Q: Which surface of the target does this nanobody cover? The target is a carboxypeptidase regulatory-like domain-containing protein from Actinobaculum sp. oral taxon 183.

Target sequence: MSPPSSPLTSSGHRTVVNGSVTDKQGRPVSGCSIDDEGRTTEEAIVTGPDGRFTLYKSPGTYKVTVVCPGTAYRRTTVNLTVPSGDRKAGVDFTITVEPT

Starting nanobody: QVQLVESGGGLVQAGGSLRLACIASGRTSSIYAVAWFRQAPGKEREFVAAINWDNGTKYYGESVKGRFTISRDNAKNTVYLQMNRLKPEDTAVYFCAASMRKDDFDLEPSYFGFWGQGTQVTVSS

Predicted complex (target, then binder):
Amino acid sequence: MSPPSSPLTSSGHRTVVNGSVTDKQGRPVSGCSIDDEGRTTEEAIVTGPDGRFTLYKSPGTYKVTVVCPGTAYRRTTVNLTVPSGDRKAGVDFTITVEPT
Amino acid sequence: QVQLVESGGGLVQAGGSLRLACIASGRTSSIYAVAWFRQAPGKEREFVAAINWDNGTKYYGESVKGRFTISRDNAKNTVYLQMNRLKPEDTAVYFCAASMRKDDFDLEPSYFGFWGQGTQVTVSS
């Protein structure tokens, strides 16, 4: 098996994942930290006022952990599945957080 | 085995709304994902939206993002597609599809092994 060990780890061949964090009623949850498995960047990923975040991922399944501010929501770990394929349509990924 | 039955299609004016339902029966606990696809005459079948059965994670195609909402009612084994601000280009037969596969997830029709018979949506200008 030949690993993708190329020093070209920049985002040239990755799917843009348009992420959202919502509550059970579909309302956006701002300020949530996103820890996506395998990310090496030092920049924090935090949901904005619209509850959105962006990831760049190859096809595959990754663990994504969401920690929202305060104590209102449980820490949530969800598998992100990035589909393979070459369709032009984008893919949106929505994570629902549960109240404590 | 899983059986899927769609409902809610019909004729609507541009700018209007429709809600499609997909009722799943059979071995519904084995479902990994349910998706809506659509096909207009002379065109390839297009991915519309999908939902993961267990955690409720949702996927939307670019052409419907912001206009369509997929959801699931666990009590009824029913998946809904709420379609708002409909356009004539949304006219198609809409199919509900399910997959029991957990690996190599793909938004291509070939990933989905179980299909409904489809429901016609017609959006008049």

A: It covers a patch of strands and the loop running between the target's Thr81 and Val91. CDR2 and nearby framework lie along the strands, while CDR3 meets the loop. Numbering is sequential along each chain, without an antibody scheme. The structures and binding effects, however plausible, are computed rather than measured.

Q: Round 1 makes F105M and D106S in CDR3. Phe105 rests against target Thr81 and Pro83 and shares a backbone hydrogen bond with Ser84, while binder Asp106 only grazes the loop. Are these gain-of-affinity substitutions?

A: Yes, predicted affinity improves greatly, and both enter the parent sequence. Met105 keeps those contacts and adds a hydrogen bond from its backbone to target Ser84. Binder Tyr60 gains a backbone hydrogen bond with target Gly90, and binder Glu62 meets target Lys88. A flexible methionine or the loss of a charge may improve the seating, but neither substitution can be credited alone.

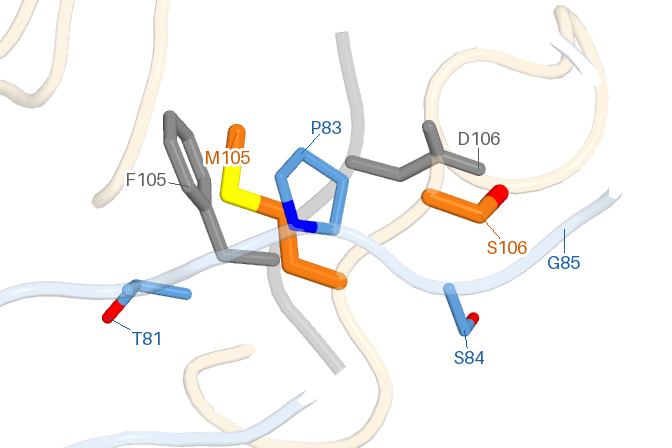
F105M and D106S beside target Thr81, Pro83 and Ser84, with old side chains gray, new ones orange and target residues blue. These views use one predicted model apiece and draw its polar contacts as dashes; only those that persist from model to model count as bonds in the text.

Q: Round 2 pairs D104A with S106T. Both old residues brush target Ser84, and binder Ser106 also skims target Pro83. Does the pair undermine what the parent sequence does well?

A: Yes, the prediction is far worse. No reliable binding pose emerges, and such faint original contacts do not explain the loss.

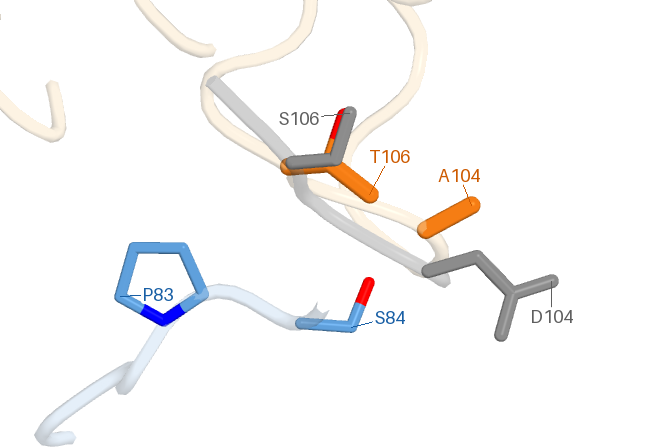
D104A and S106T overlaid on the parent pose, near target Pro83 and Ser84.

Q: Round 3 makes L107V, at a CDR3 leucine lying against target Pro83 and Arg87. Is this variant predicted to bind more strongly?

A: No, it appears to bind far more weakly, and its placement is uncertain. Valine is shorter and branches nearer the backbone, so it may not span the proline ring and arginine side chain.

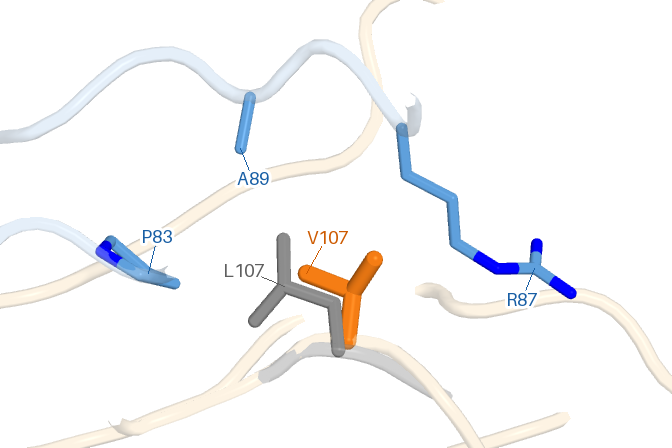
L107V overlaid on the parent pose, near target Pro83, Arg87 and Ala89.

Q: Round 4 combines N52H and L107K. Asn52 in CDR2 grazes target Thr81, and binder Leu107 contacts target Pro83 and Arg87. Is there a gain in affinity?

A: No, predicted affinity falls sharply, with no dependable pose. Lysine would bring positive charge near target Arg87, a plausible penalty, though the histidine may contribute.

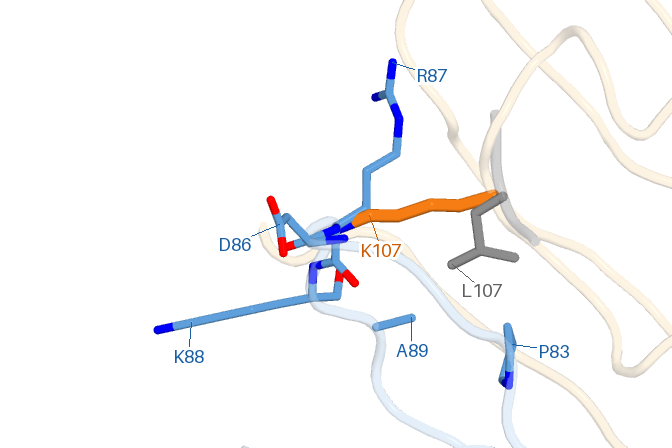
L107K overlaid on the parent pose, near target Pro83, Arg87 and Lys88.

Q: In round 5, N55R replaces a CDR2 asparagine that hydrogen-bonds to the backbone of target Asn79. Does it undermine the interface?

A: Yes, severely, according to the prediction. The binder cannot be placed with confidence. Arginine is probably too long to reproduce that close polar contact.

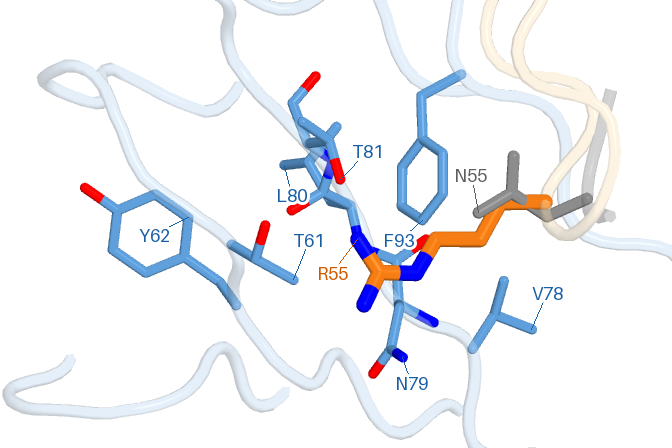
N55R overlaid on the parent pose, near target Val78, Asn79 and Leu80.

Q: Round 6 makes M105S. The methionine touches target Thr81 and Pro83, and its backbone bonds to Ser84. Is stronger binding expected?

A: No, binding appears much weaker, with no clear pose. Serine could still offer the backbone bonds, which suggests that side-chain packing matters too.

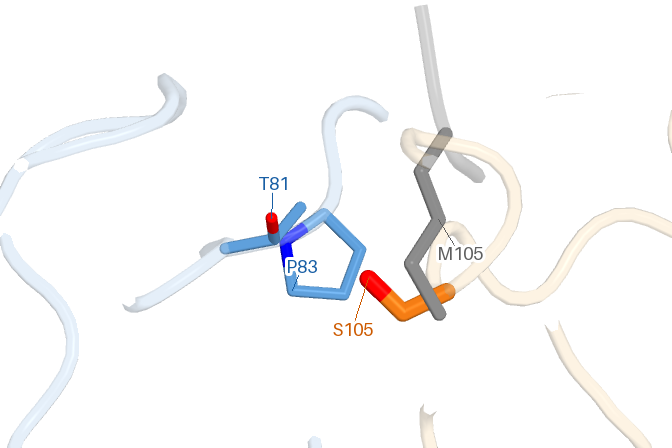
M105S overlaid on the parent pose, near target Thr81 and Pro83.

Q: Round 7 puts L107F where leucine meets target Pro83 and Arg87. Is it a gain-of-affinity substitution?

A: No, it greatly reduces predicted affinity and leaves the pose unresolved. Hydrophobicity alone seems insufficient, as a broad, rigid ring may not fit where leucine does.

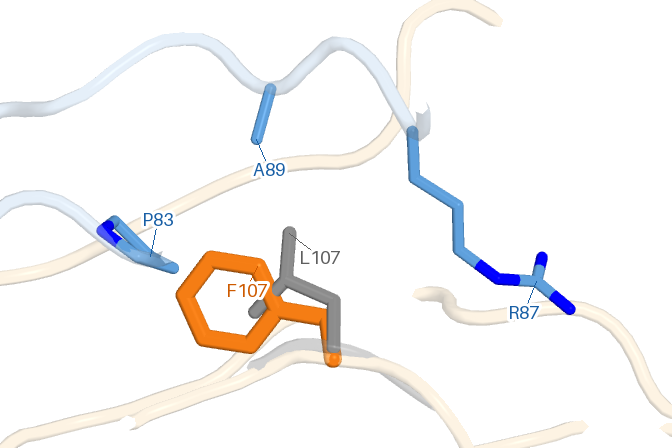
L107F overlaid on the parent pose, near target Pro83, Arg87 and Ala89.

Q: Round 8 makes M105Y, at the methionine contacting target Thr81, Pro83 and Ser84. Does it undermine the parent sequence?

A: Yes, the computed result is far worse, without a trustworthy pose. The starting design accommodates phenylalanine here, so tyrosine's hydroxyl may be the difficulty, or a ring may simply fit less well than a flexible chain.

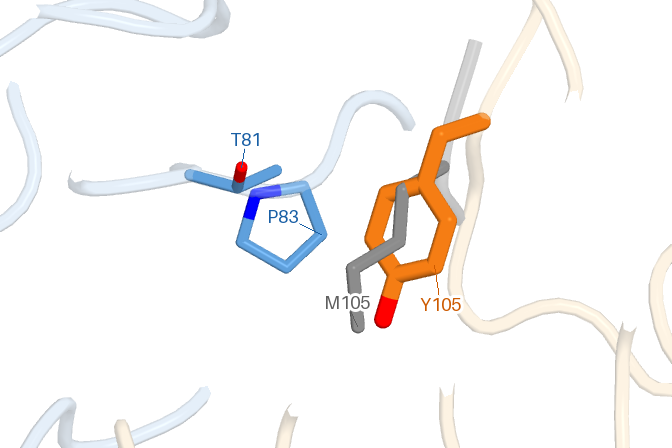
M105Y overlaid on the parent pose, near target Thr81 and Pro83.

Q: Round 9 brings N55F, replacing the asparagine bonded to the backbone of target Asn79. Is this variant predicted to bind more strongly?

A: No, it appears to bind much more weakly. Phe55 lies against target Val78 and Asn79, but the hydrogen bond is gone. Nonpolar contact seems a poor replacement for it.

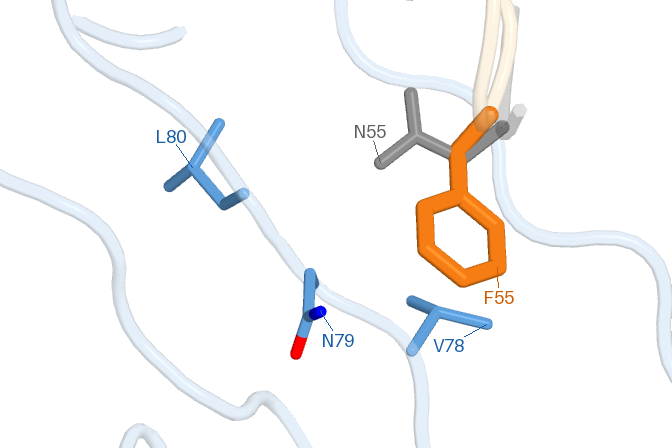
N55F beside target Val78, Asn79 and Leu80.

Q: Round 10 joins T57W and S106D. Thr57 in CDR2 rests on target Phe93, and binder Ser106 skims target Pro83 and Ser84. Does affinity improve?

A: No, predicted affinity drops steeply, and no convincing pose emerges. Tryptophan may crowd the strand, while aspartate restores the charge removed in round 1. Their effects cannot be separated.

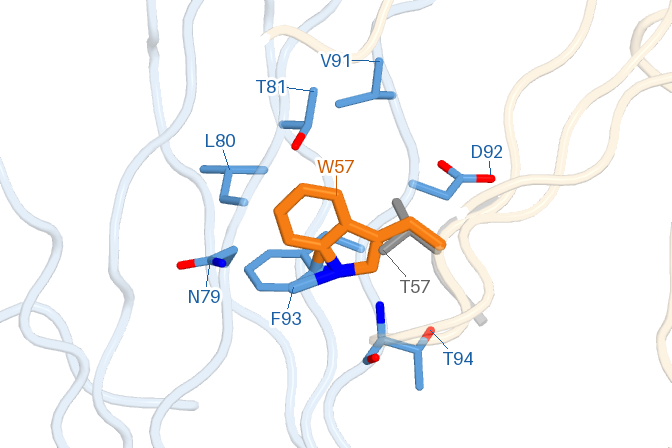
T57W beside target Val91, Asp92 and Phe93.

Q: Round 11 makes G56A and S106Y. Gly56 in CDR2 has no lasting target contact, and Ser106 only brushes the target loop. Do they undermine binding?

A: Yes, modelled binding suffers badly, and the pose is uncertain. Alanine might strain CDR2, or tyrosine might be too bulky beside the loop.

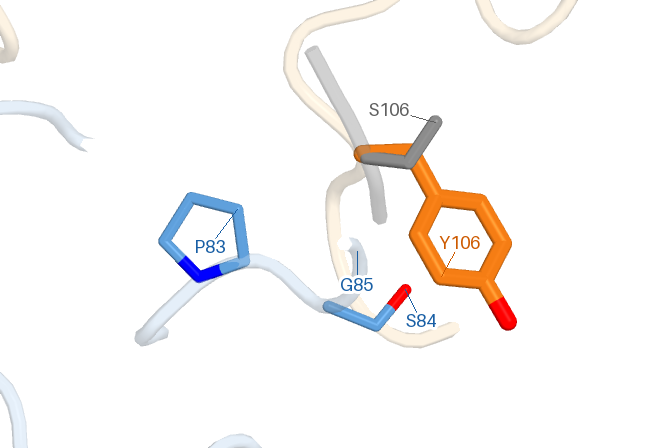
S106Y overlaid on the parent pose, near target Pro83, Ser84 and Gly85.

Q: Round 12 combines S106L, at that lightly touching serine, with L107I, at the leucine against target Pro83 and Arg87. Is stronger binding predicted?

A: No, it appears far weaker, with no reliable placement. Isoleucine branches near the backbone like valine and may share its poor fit, although Leu106 could also be responsible.

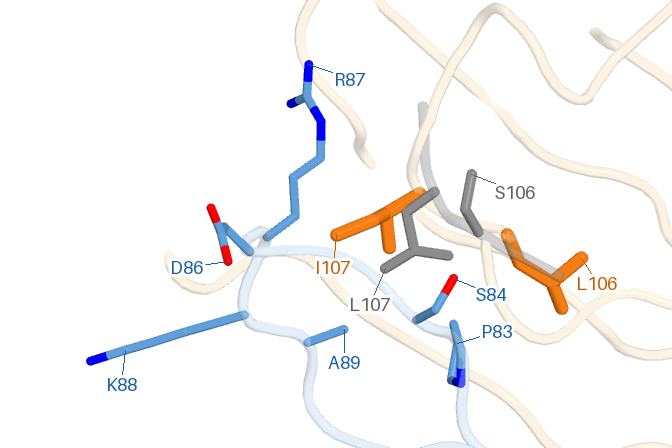
S106L and L107I overlaid on the parent pose, near target Pro83, Ser84 and Arg87.

Q: Round 13 makes S106N alone, where serine hardly reaches target Pro83 and Ser84. Is it a gain-of-affinity substitution?

A: Yes, predicted affinity improves, and S106N joins the parent sequence. Asn106 settles against target Ser84, although binder Glu62 loses its contact with target Lys88. The slightly longer, neutral side chain probably reaches the loop better.

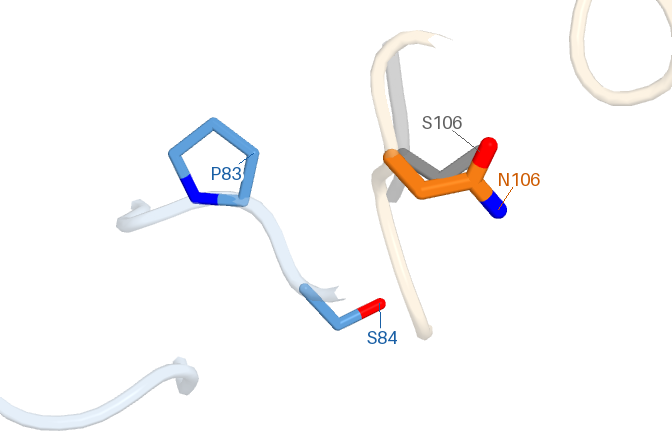
S106N beside target Pro83 and Ser84.

Q: Round 14 pairs V34M with T57I. Val34 in CDR1 makes no steady target contact, while Thr57 leans on target Phe93. Does this undermine the new parent sequence?

A: Yes, the predicted loss is large. Ile57 still meets target Phe93 and binder Met34 makes no steady contact, but binder Met105 loses its packing on target Thr81 and its bonds to Ser84. Either substitution might shift the binder enough to disturb CDR3.

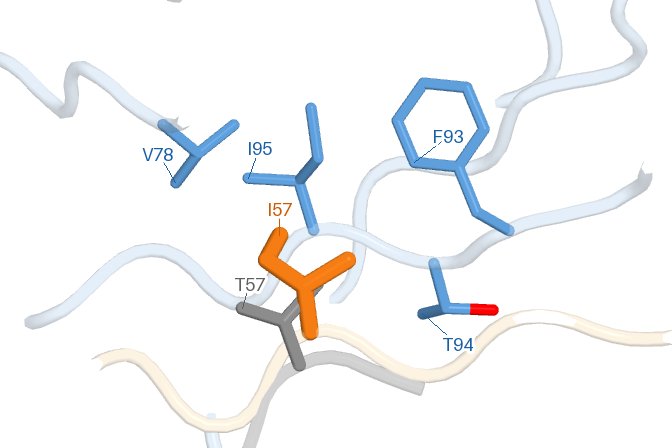
T57I near target Val78 and Phe93, with the old binder overlaid on the new pose.

Q: Round 15 makes N55S and N106K. Asn55 now touches target Val78 besides bonding to the Asn79 backbone, and binder Asn106 rests on target Ser84. Is this variant expected to bind more strongly?

A: No, it appears much weaker and lacks a dependable pose. Serine may be too short for the hydrogen bond, and lysine may suit the loop poorly, but neither is tested alone.

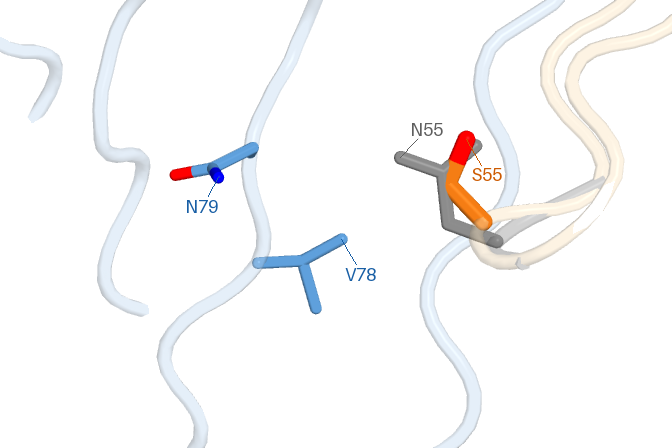
N55S overlaid on the parent pose, near target Val78 and Asn79.

Q: Round 16 makes M105D, where methionine lies on target Thr81 and bonds through its backbone to Ser84. Is there an affinity gain?

A: No, computed affinity falls greatly, and the pose is unresolved. Like serine, aspartate is short and polar, so it probably cannot replace methionine's packing. Burying its charge could add to the cost.

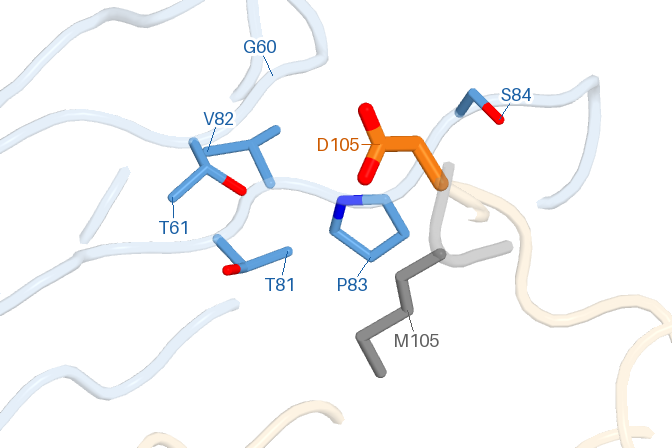
M105D overlaid on the parent pose, near target Thr81, Pro83 and Ser84.

Q: In round 17, K58T changes a CDR2 lysine whose backbone pairs with that of target Asp92. Does it undermine the interface?

A: Yes, the prediction is far worse, with no secure placement. A backbone bond does not itself require lysine, so the contacts leave this unexplained. Losing positive charge near the aspartate is one possibility.

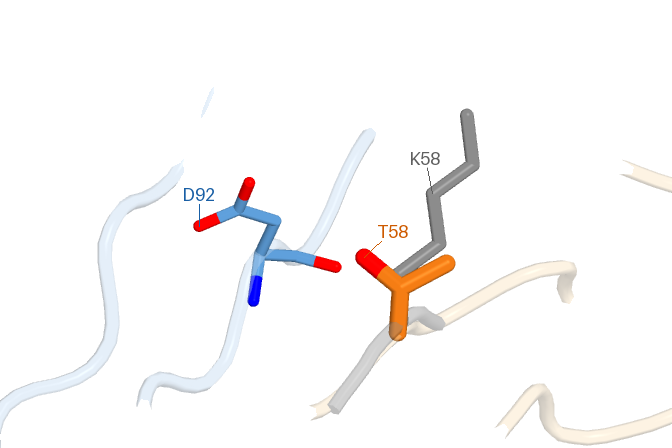
K58T overlaid on the parent pose, near target Asp92.

Q: Round 18 revisits L107V, now beside binder Asn106, with the leucine still against target Pro83 and Arg87. Is stronger binding predicted?

A: No, it again appears far weaker, without a clear pose. Valine's apparent lack of reach holds with either neighbor.

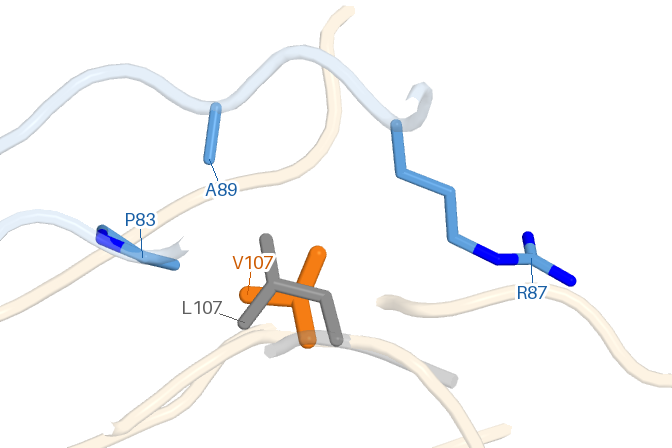
L107V overlaid on the parent pose, near target Pro83, Arg87 and Ala89.

Q: Which design is best overall?

A: The round 13 design, carrying F105M and D106N relative to the start. It is predicted to be far better than the starting nanobody, with a confidently modelled interface.

Its sequence: QVQLVESGGGLVQAGGSLRLACIASGRTSSIYAVAWFRQAPGKEREFVAAINWDNGTKYYGESVKGRFTISRDNAKNTVYLQMNRLKPEDTAVYFCAASMRKDDMNLEPSYFGFWGQGTQVTVSS

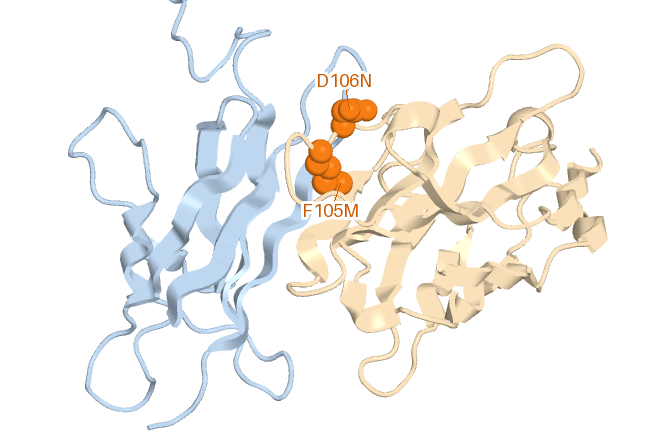
The whole complex, with the target pale blue, the binder pale orange and the F105M and D106N side chains as orange spheres.

Q: What does this target want from a binder?

A: At the target loop, the predictions favor a closely fitted CDR3: flexible, nonpolar Met105 on target Thr81 with backbone bonds to Ser84, neutral Asn106 against target Ser84, and Leu107 across target Pro83 and Arg87. Binder Glu108 adds a salt bridge to that arginine.

Along the strands, they favor binder Asn55 bonding to the target Asn79 backbone and binder Lys58 pairing with target Asp92. Binder Thr57 rests on target Phe93, though it is never varied alone. The binder's Tyr32 and Tyr59 hydrogen-bond to target Thr81, its Tyr60 pairs with target Gly90, and its Lys65 forms a salt bridge with target Asp92, all untested by substitution.

In the binder, the predictions disfavor short polar residues or tyrosine at 105, valine or phenylalanine at 107, bulky replacements at 55 and threonine at 58. Shape and reach seem to count for more here than added bulk.